Student: The target is the bacterial molybdopterin synthase sulfur carrier subunit: MAVKVIIPTALRQYTAGQSTVTVEGATVGEALQQLTAQHPEFGQQIFDAAGQLRSFVNIYRNDDDVRYLDGLQTTISDRDDLSIIPAIAGGL

The starting antibody Fv, numbered sequentially along each chain, is: VH: QVQLVQSGAEVKKPGSSVKVSCKASGGSLRNYYIHWVRQAPGQGLEWIGRIVVRPGVTNYNQKFKGRATITADKSTSTAYMELSSLRSEDTAVYYCARADYDDDLFLAYWGQGTLVTVSS VL: QIQLTQSPSSLSASVGDRVTITCSASSSVGVDYWYQQKPGKAPKAWIYYATNLHSGVPSRFSGSGSGTDYTLTISSLQPEDFATYYCQQAGLLTSTFGGGTKVEIK

Tutor: Every structure and binding outcome here is predicted, not measured.

Student: Does heavy Y32N undermine what the starting design does well?

Tutor: No, its predicted binding keeps pace. Neither tyrosine nor asparagine at this CDR-H1 position stays in touch with the target, so the ring seems dispensable. The start remains the parent.

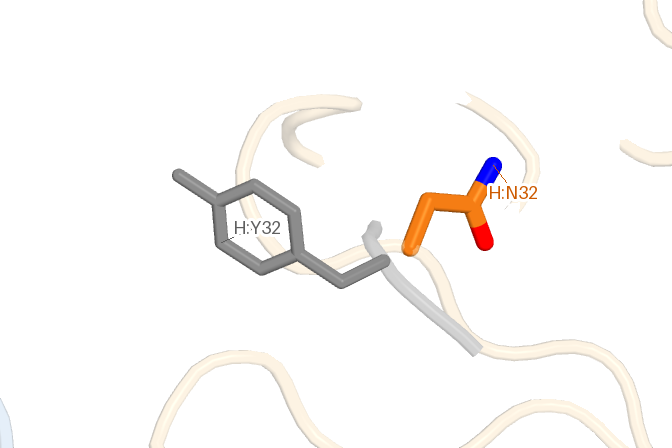
Heavy Y32N is overlaid on the new pose, old side chain gray and new orange, with no target residue (blue in other close-ups) near enough to draw. The close-ups each come from a single predicted structure, whose polar contacts are dashed; only those that persist from model to model count as bonds in the text.

Student: Is heavy F106I likely to make the binder stickier?

Tutor: No, it is predicted to be far less sticky. This CDR-H3 phenylalanine has no lasting target contact, yet with isoleucine the binder cannot be placed reliably. Contacts don't explain that; perhaps the ring supports the loop.

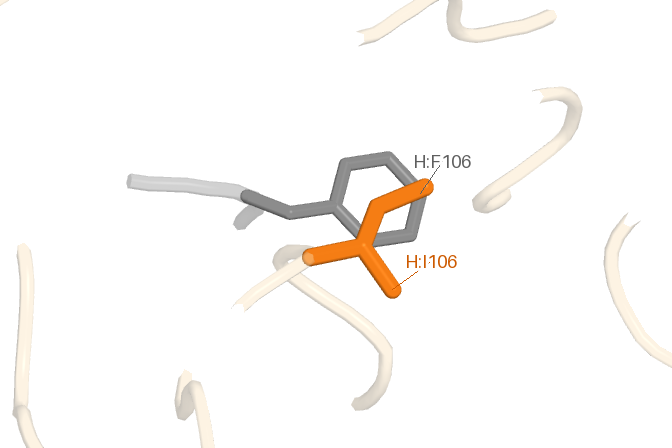
Heavy F106I appears with no target residue close enough to show.

Student: Determine whether binding rises after light V31T + G91I.

Tutor: Predicted binding falls sharply. In the parent, the CDR-L1 valine rests against target T9 and the CDR-L3 glycine grazes target A10; afterward, the binding mode is uncertain. Isoleucine may crowd a tight spot, but either change could be responsible.

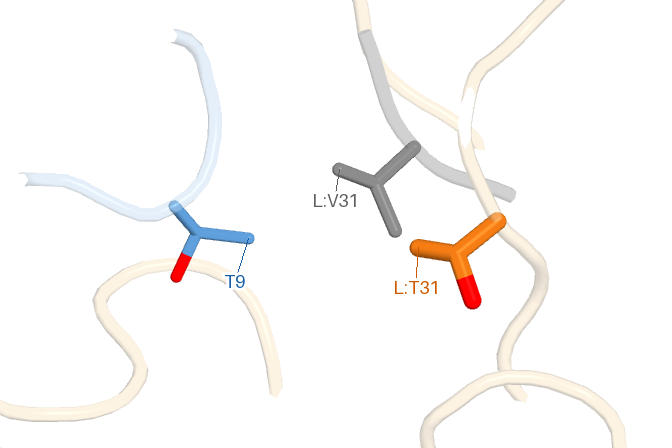
Light V31T is shown beside target T9.

Student: Imagine a design differing from the parent only by heavy L105D. How would its affinity compare?

Tutor: Its predicted affinity is higher, so it becomes the parent. The CDR-H3 leucine leans on target T9, which aspartate only brushes. Heavy D103 loses its hydrogen bond to T9, but heavy D102 gains one to target S19, and heavy P55 adds packing against target D63 and I85. The benefit may come from the interface settling differently.

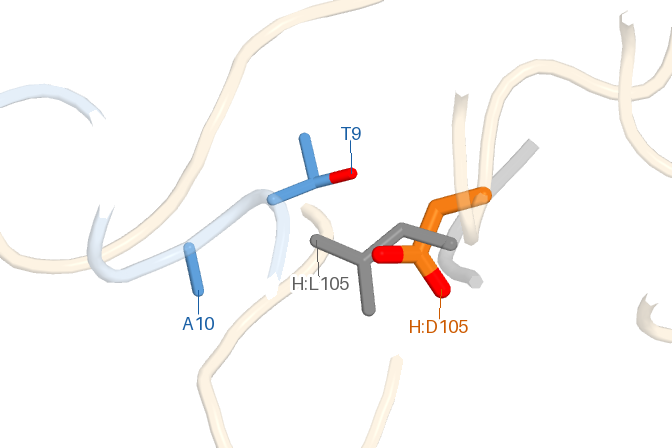
Heavy L105D is shown with target T9 and A10.

Student: Which word fits binding after light L93K: stronger or weaker?

Tutor: Much weaker, by prediction. This CDR-L3 leucine nestles against target F56, P86, A87 and I88, whereas lysine leaves no dependable arrangement. Burying a charge on that nonpolar patch is probably costly.

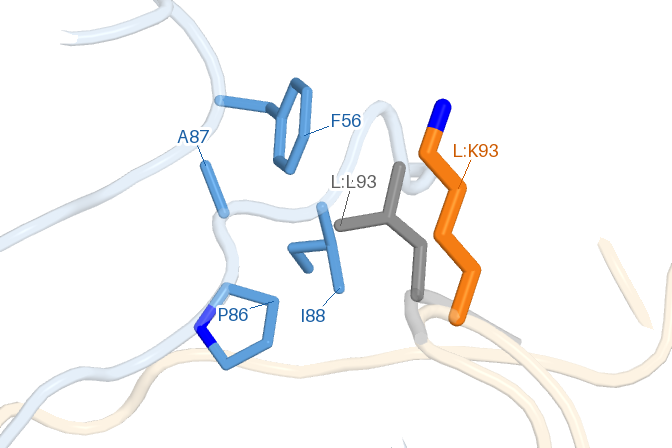
Light L93K appears with target F56, P86, A87 and I88.

Student: Does heavy Y33L undermine the parent's hold?

Tutor: Yes, severely, in the prediction. The CDR-H1 tyrosine only skims target I85, and leucine keeps no regular contact. So small a loss hardly explains the drop, though the ring might brace neighboring loops.

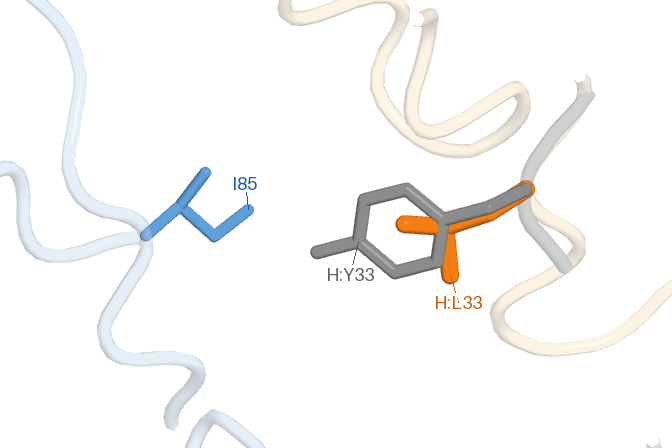
Heavy Y33L is shown near target I85.

Student: Is light A90M likely to give a stickier binder?

Tutor: No, expect a far less sticky one. The CDR-L3 alanine just reaches target A10, and with methionine the complex becomes uncertain. There may be no room for a long side chain.

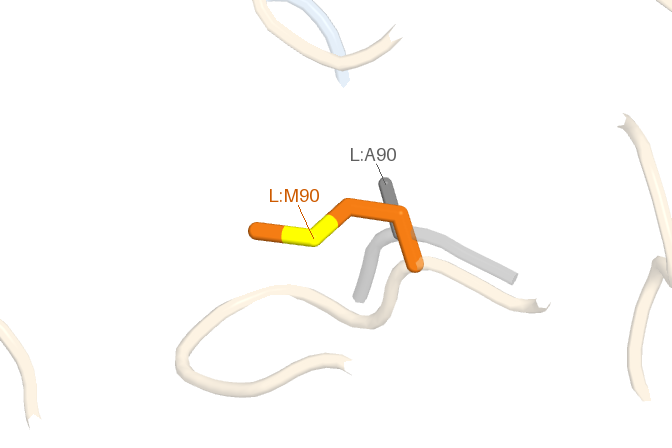
Light A90M appears without any target residue in drawing range.

Student: Does binding rise after heavy P55L?

Tutor: Yes, computed binding rises, and this design becomes the parent. Like proline, leucine at this CDR-H2 position lies against target Y60, D63 and I85. Heavy R30 gains a salt bridge to target D63, and heavy R54 a hydrogen bond to the backbone of target N62. Releasing proline's backbone constraint may help those arginines settle.

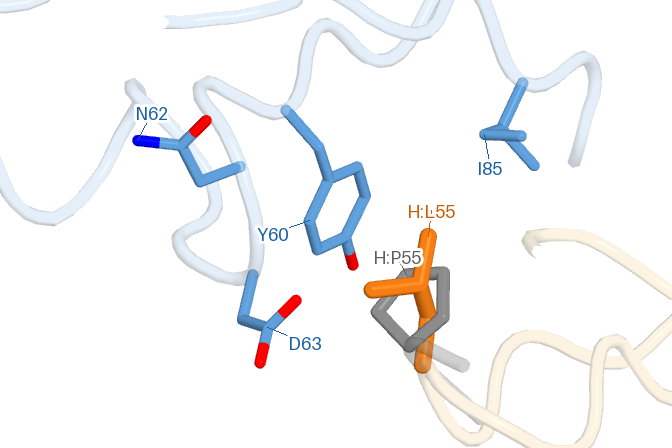
Heavy P55L is shown with target Y60, N62, D63 and I85.

Student: Suppose only heavy D102G + D103S separates a design from the parent. How does affinity compare?

Tutor: It is predicted to be far lower. Heavy D102 in CDR-H3 hydrogen-bonds to target S19 and, through its backbone, to target R12; glycine merely grazes R12. Heavy position 103 brushes target T9 and R12 either way, and heavy R54 gains a hydrogen bond to target S83. Lost bonds and a floppier loop are plausible causes, but neither change is isolated.

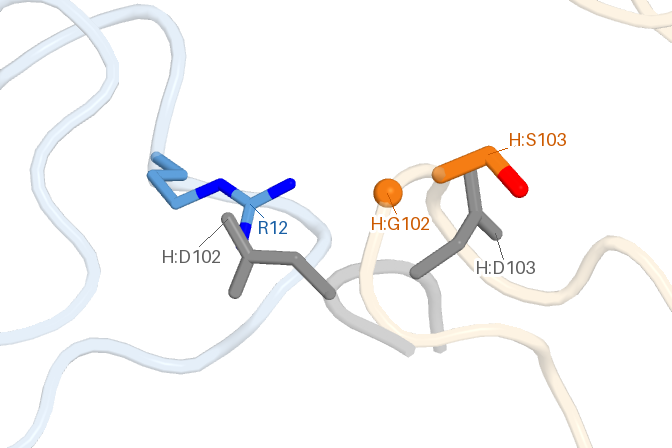
Heavy D102G + D103S appears by target R12, with the old binder overlaid on the new pose.

Student: Stronger or weaker for heavy L55Y + D102N?

Tutor: Stronger, as modelled, and both changes pass into the parent. Tyrosine keeps leucine's packing partners, adds target S83, and hydrogen-bonds to S83 and the backbone of target N62. A ring with a hydroxyl plausibly suits this partly polar surface. Asparagine preserves the bonds to target R12 and S19. Heavy R30 loses a salt bridge to target D81, and heavy N31 a hydrogen bond to S83. The credit belongs to the pair.

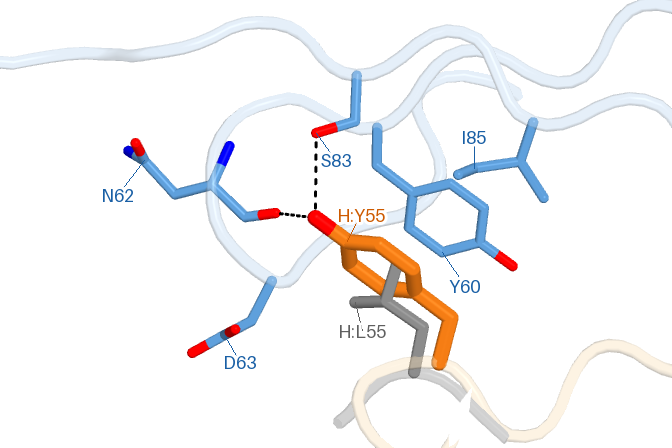
Heavy L55Y is shown among target Y60, N62, D63, S83 and I85.

Student: Does heavy V52A undermine that parent?

Tutor: No, predicted binding keeps pace, though the change is not retained. The CDR-H2 valine's faint touch on target I85 fades with alanine. Heavy Y55 loses its bond to target N62 and packing on target D63, while heavy R54 gains a salt bridge to target D81, perhaps compensating.

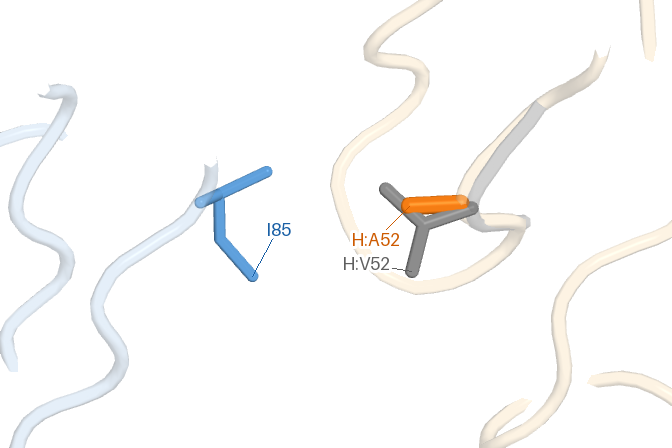
Heavy V52A appears next to target I85.

Student: Is heavy R54F + V57K likely to be stickier?

Tutor: No, far less sticky, by prediction. In the parent's CDR-H2, arginine bonds to the backbone of target N62 and pairs with target D63, while valine sits against target Y60 and I85. The new design has no trustworthy placement. Removing a paired charge or adding one beside nonpolar residues could each hurt.

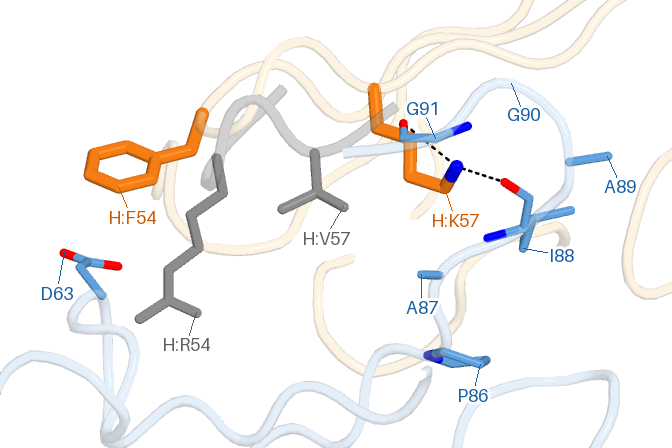
Heavy R54F + V57K is shown with target D63 and P86 through G91.

Student: Determine whether binding rises after heavy Y55P.

Tutor: Modelled binding falls steeply. Proline still meets target Y60, D63 and I85, but lacks tyrosine's hydrogen bonds and packing on target S83. Heavy R54 and N102 also lose their respective bonds to target N62 and S19, although heavy D104 gains a salt bridge to target R12. Tyrosine's reach and hydroxyl probably both matter.

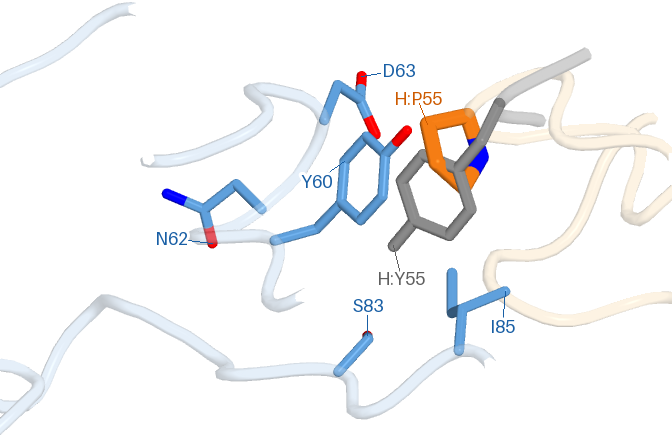
Heavy Y55P appears among target Y60, N62, D63, S83 and I85.

Student: Imagine the parent with just light L93D. What happens to affinity?

Tutor: Expected affinity is far lower. Leucine covers target F56, P86, A87 and I88, while aspartate scarcely reaches I88. Both charges now fare badly here, suggesting that the patch needs a hydrophobic partner.

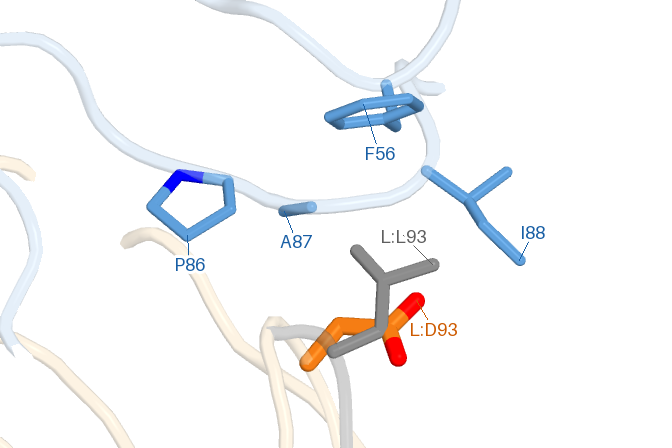
Light L93D is shown with target F56, P86, A87 and I88.

Student: Pick the word for heavy D104E: stronger or weaker?

Tutor: Weaker, in the prediction. This CDR-H3 aspartate holds target T9 through packing and a web of backbone and side-chain hydrogen bonds. Glutamate lies against target P8 and T9 but keeps only the bond to T9's backbone, and heavy N102 loses target S19. With charge unchanged, the extra length probably spoils the geometry.

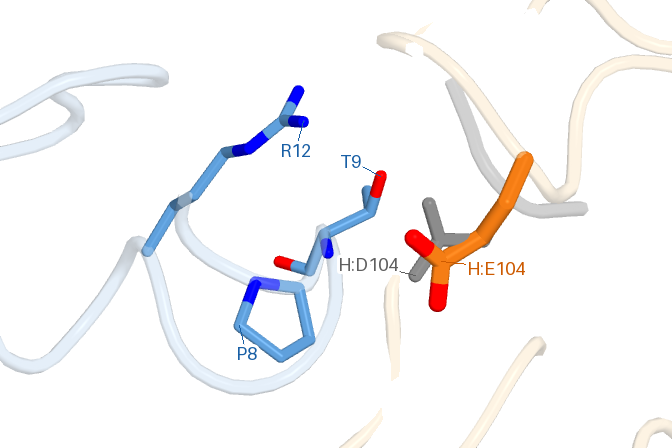
Heavy D104E appears with target P8, T9 and R12.

Student: Does heavy D104F + light L93I undermine what the parent does well?

Tutor: Yes, predicted binding suffers greatly. Phenylalanine contacts target P8 and I85, but only its backbone still bonds to target T9. Isoleucine keeps target P86, A87 and I88 but misses F56. Heavy N102 loses target S19, while heavy V52 gains packing on I85 and heavy R54 a salt bridge to target D81. Either change could drive the decline.

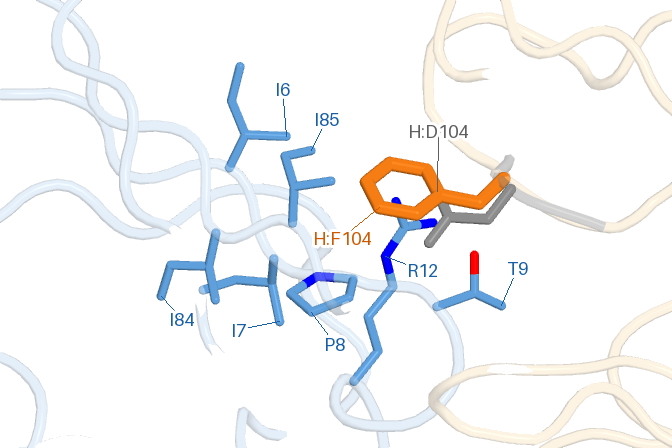
Heavy D104F is shown with target residues including P8, T9, R12 and I85.

Student: Is light L92I likely to add stickiness?

Tutor: No, predicted binding is about unchanged, and the parent stays. The CDR-L3 leucine touches target A10, L11, F56 and P86, and isoleucine keeps all but A10. Similar nonpolar bulk seems sufficient.

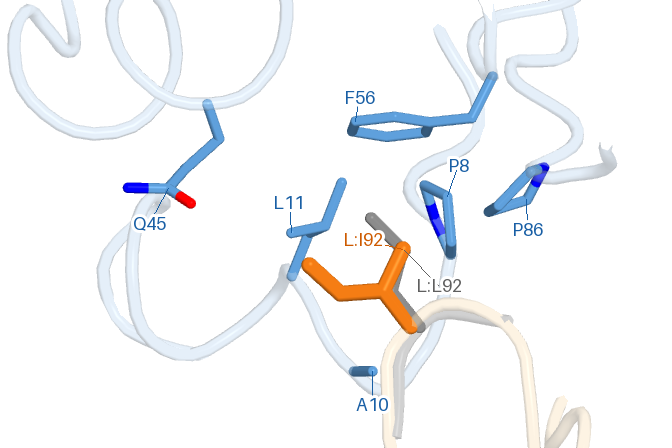
Light L92I appears with target residues including A10, L11, F56 and P86.

Student: Does binding rise after heavy N59Y?

Tutor: No, computed binding falls a long way. Both residues at this CDR-H2 position hydrogen-bond to the backbone of target P86, but packing shifts from target A87 to P86. Heavy V57 loses target Y60 and light L93 loses target F56, though heavy R54 gains a salt bridge to target D81. The larger ring may push its neighbors out of place.

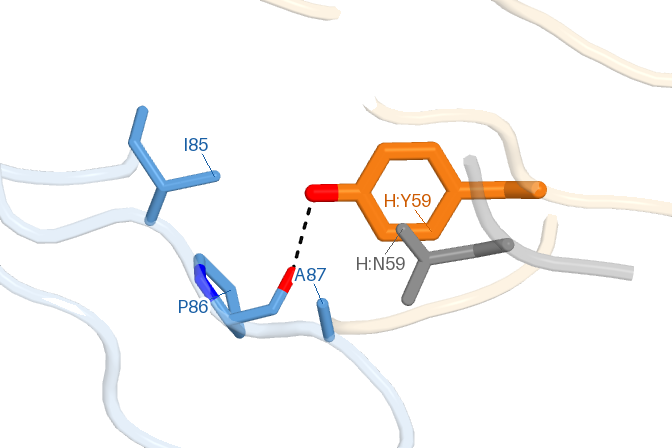
Heavy N59Y is shown beside target I85, P86 and A87.

Student: Which design comes out best overall?

Tutor: The one with heavy P55Y + D102N + L105D relative to the start. It is predicted to bind far better, with a confidently modelled interface: VH: QVQLVQSGAEVKKPGSSVKVSCKASGGSLRNYYIHWVRQAPGQGLEWIGRIVVRYGVTNYNQKFKGRATITADKSTSTAYMELSSLRSEDTAVYYCARADYNDDDFLAYWGQGTLVTVSS VL: QIQLTQSPSSLSASVGDRVTITCSASSSVGVDYWYQQKPGKAPKAWIYYATNLHSGVPSRFSGSGSGTDYTLTISSLQPEDFATYYCQQAGLLTSTFGGGTKVEIK

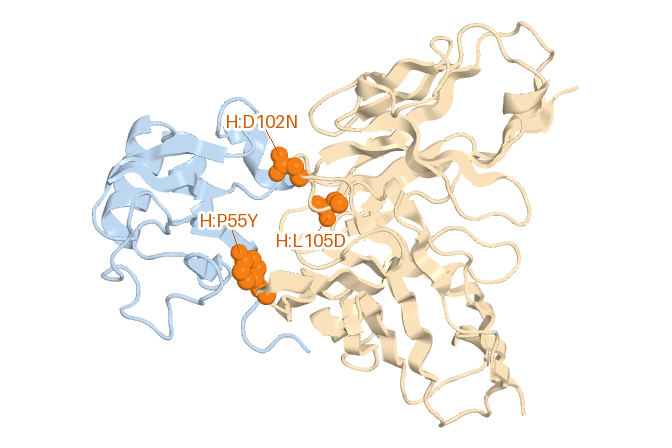
The final complex shows the target in pale blue and the binder in pale orange, with side chains that differ from the start as orange spheres.

Student: What does this target want from a binder?

Tutor: The predictions favor hydrophobic side chains at light 92 and 93, against the patch around target F56 and P86: leucine or isoleucine at 92, and leucine at 93. In CDR-H2, they favor tyrosine at heavy 55, combining packing with hydrogen bonds. Around it, heavy R30 and R54 pair with target D63, heavy V57 covers target Y60 and I85, and compact heavy N59 bonds to target P86. CDR-H3 does best with short polar residues: asparagine at heavy 102 for target R12 and S19, aspartate at heavy 104 for target T9, and aspartate over leucine at heavy 105.

They disfavor charge at light 93, proline at heavy 55, extra length at heavy 104, and bulk at heavy 59 or light 90. They also favor keeping the aromatic heavy Y33 and F106, even though those make little or no direct contact with the target.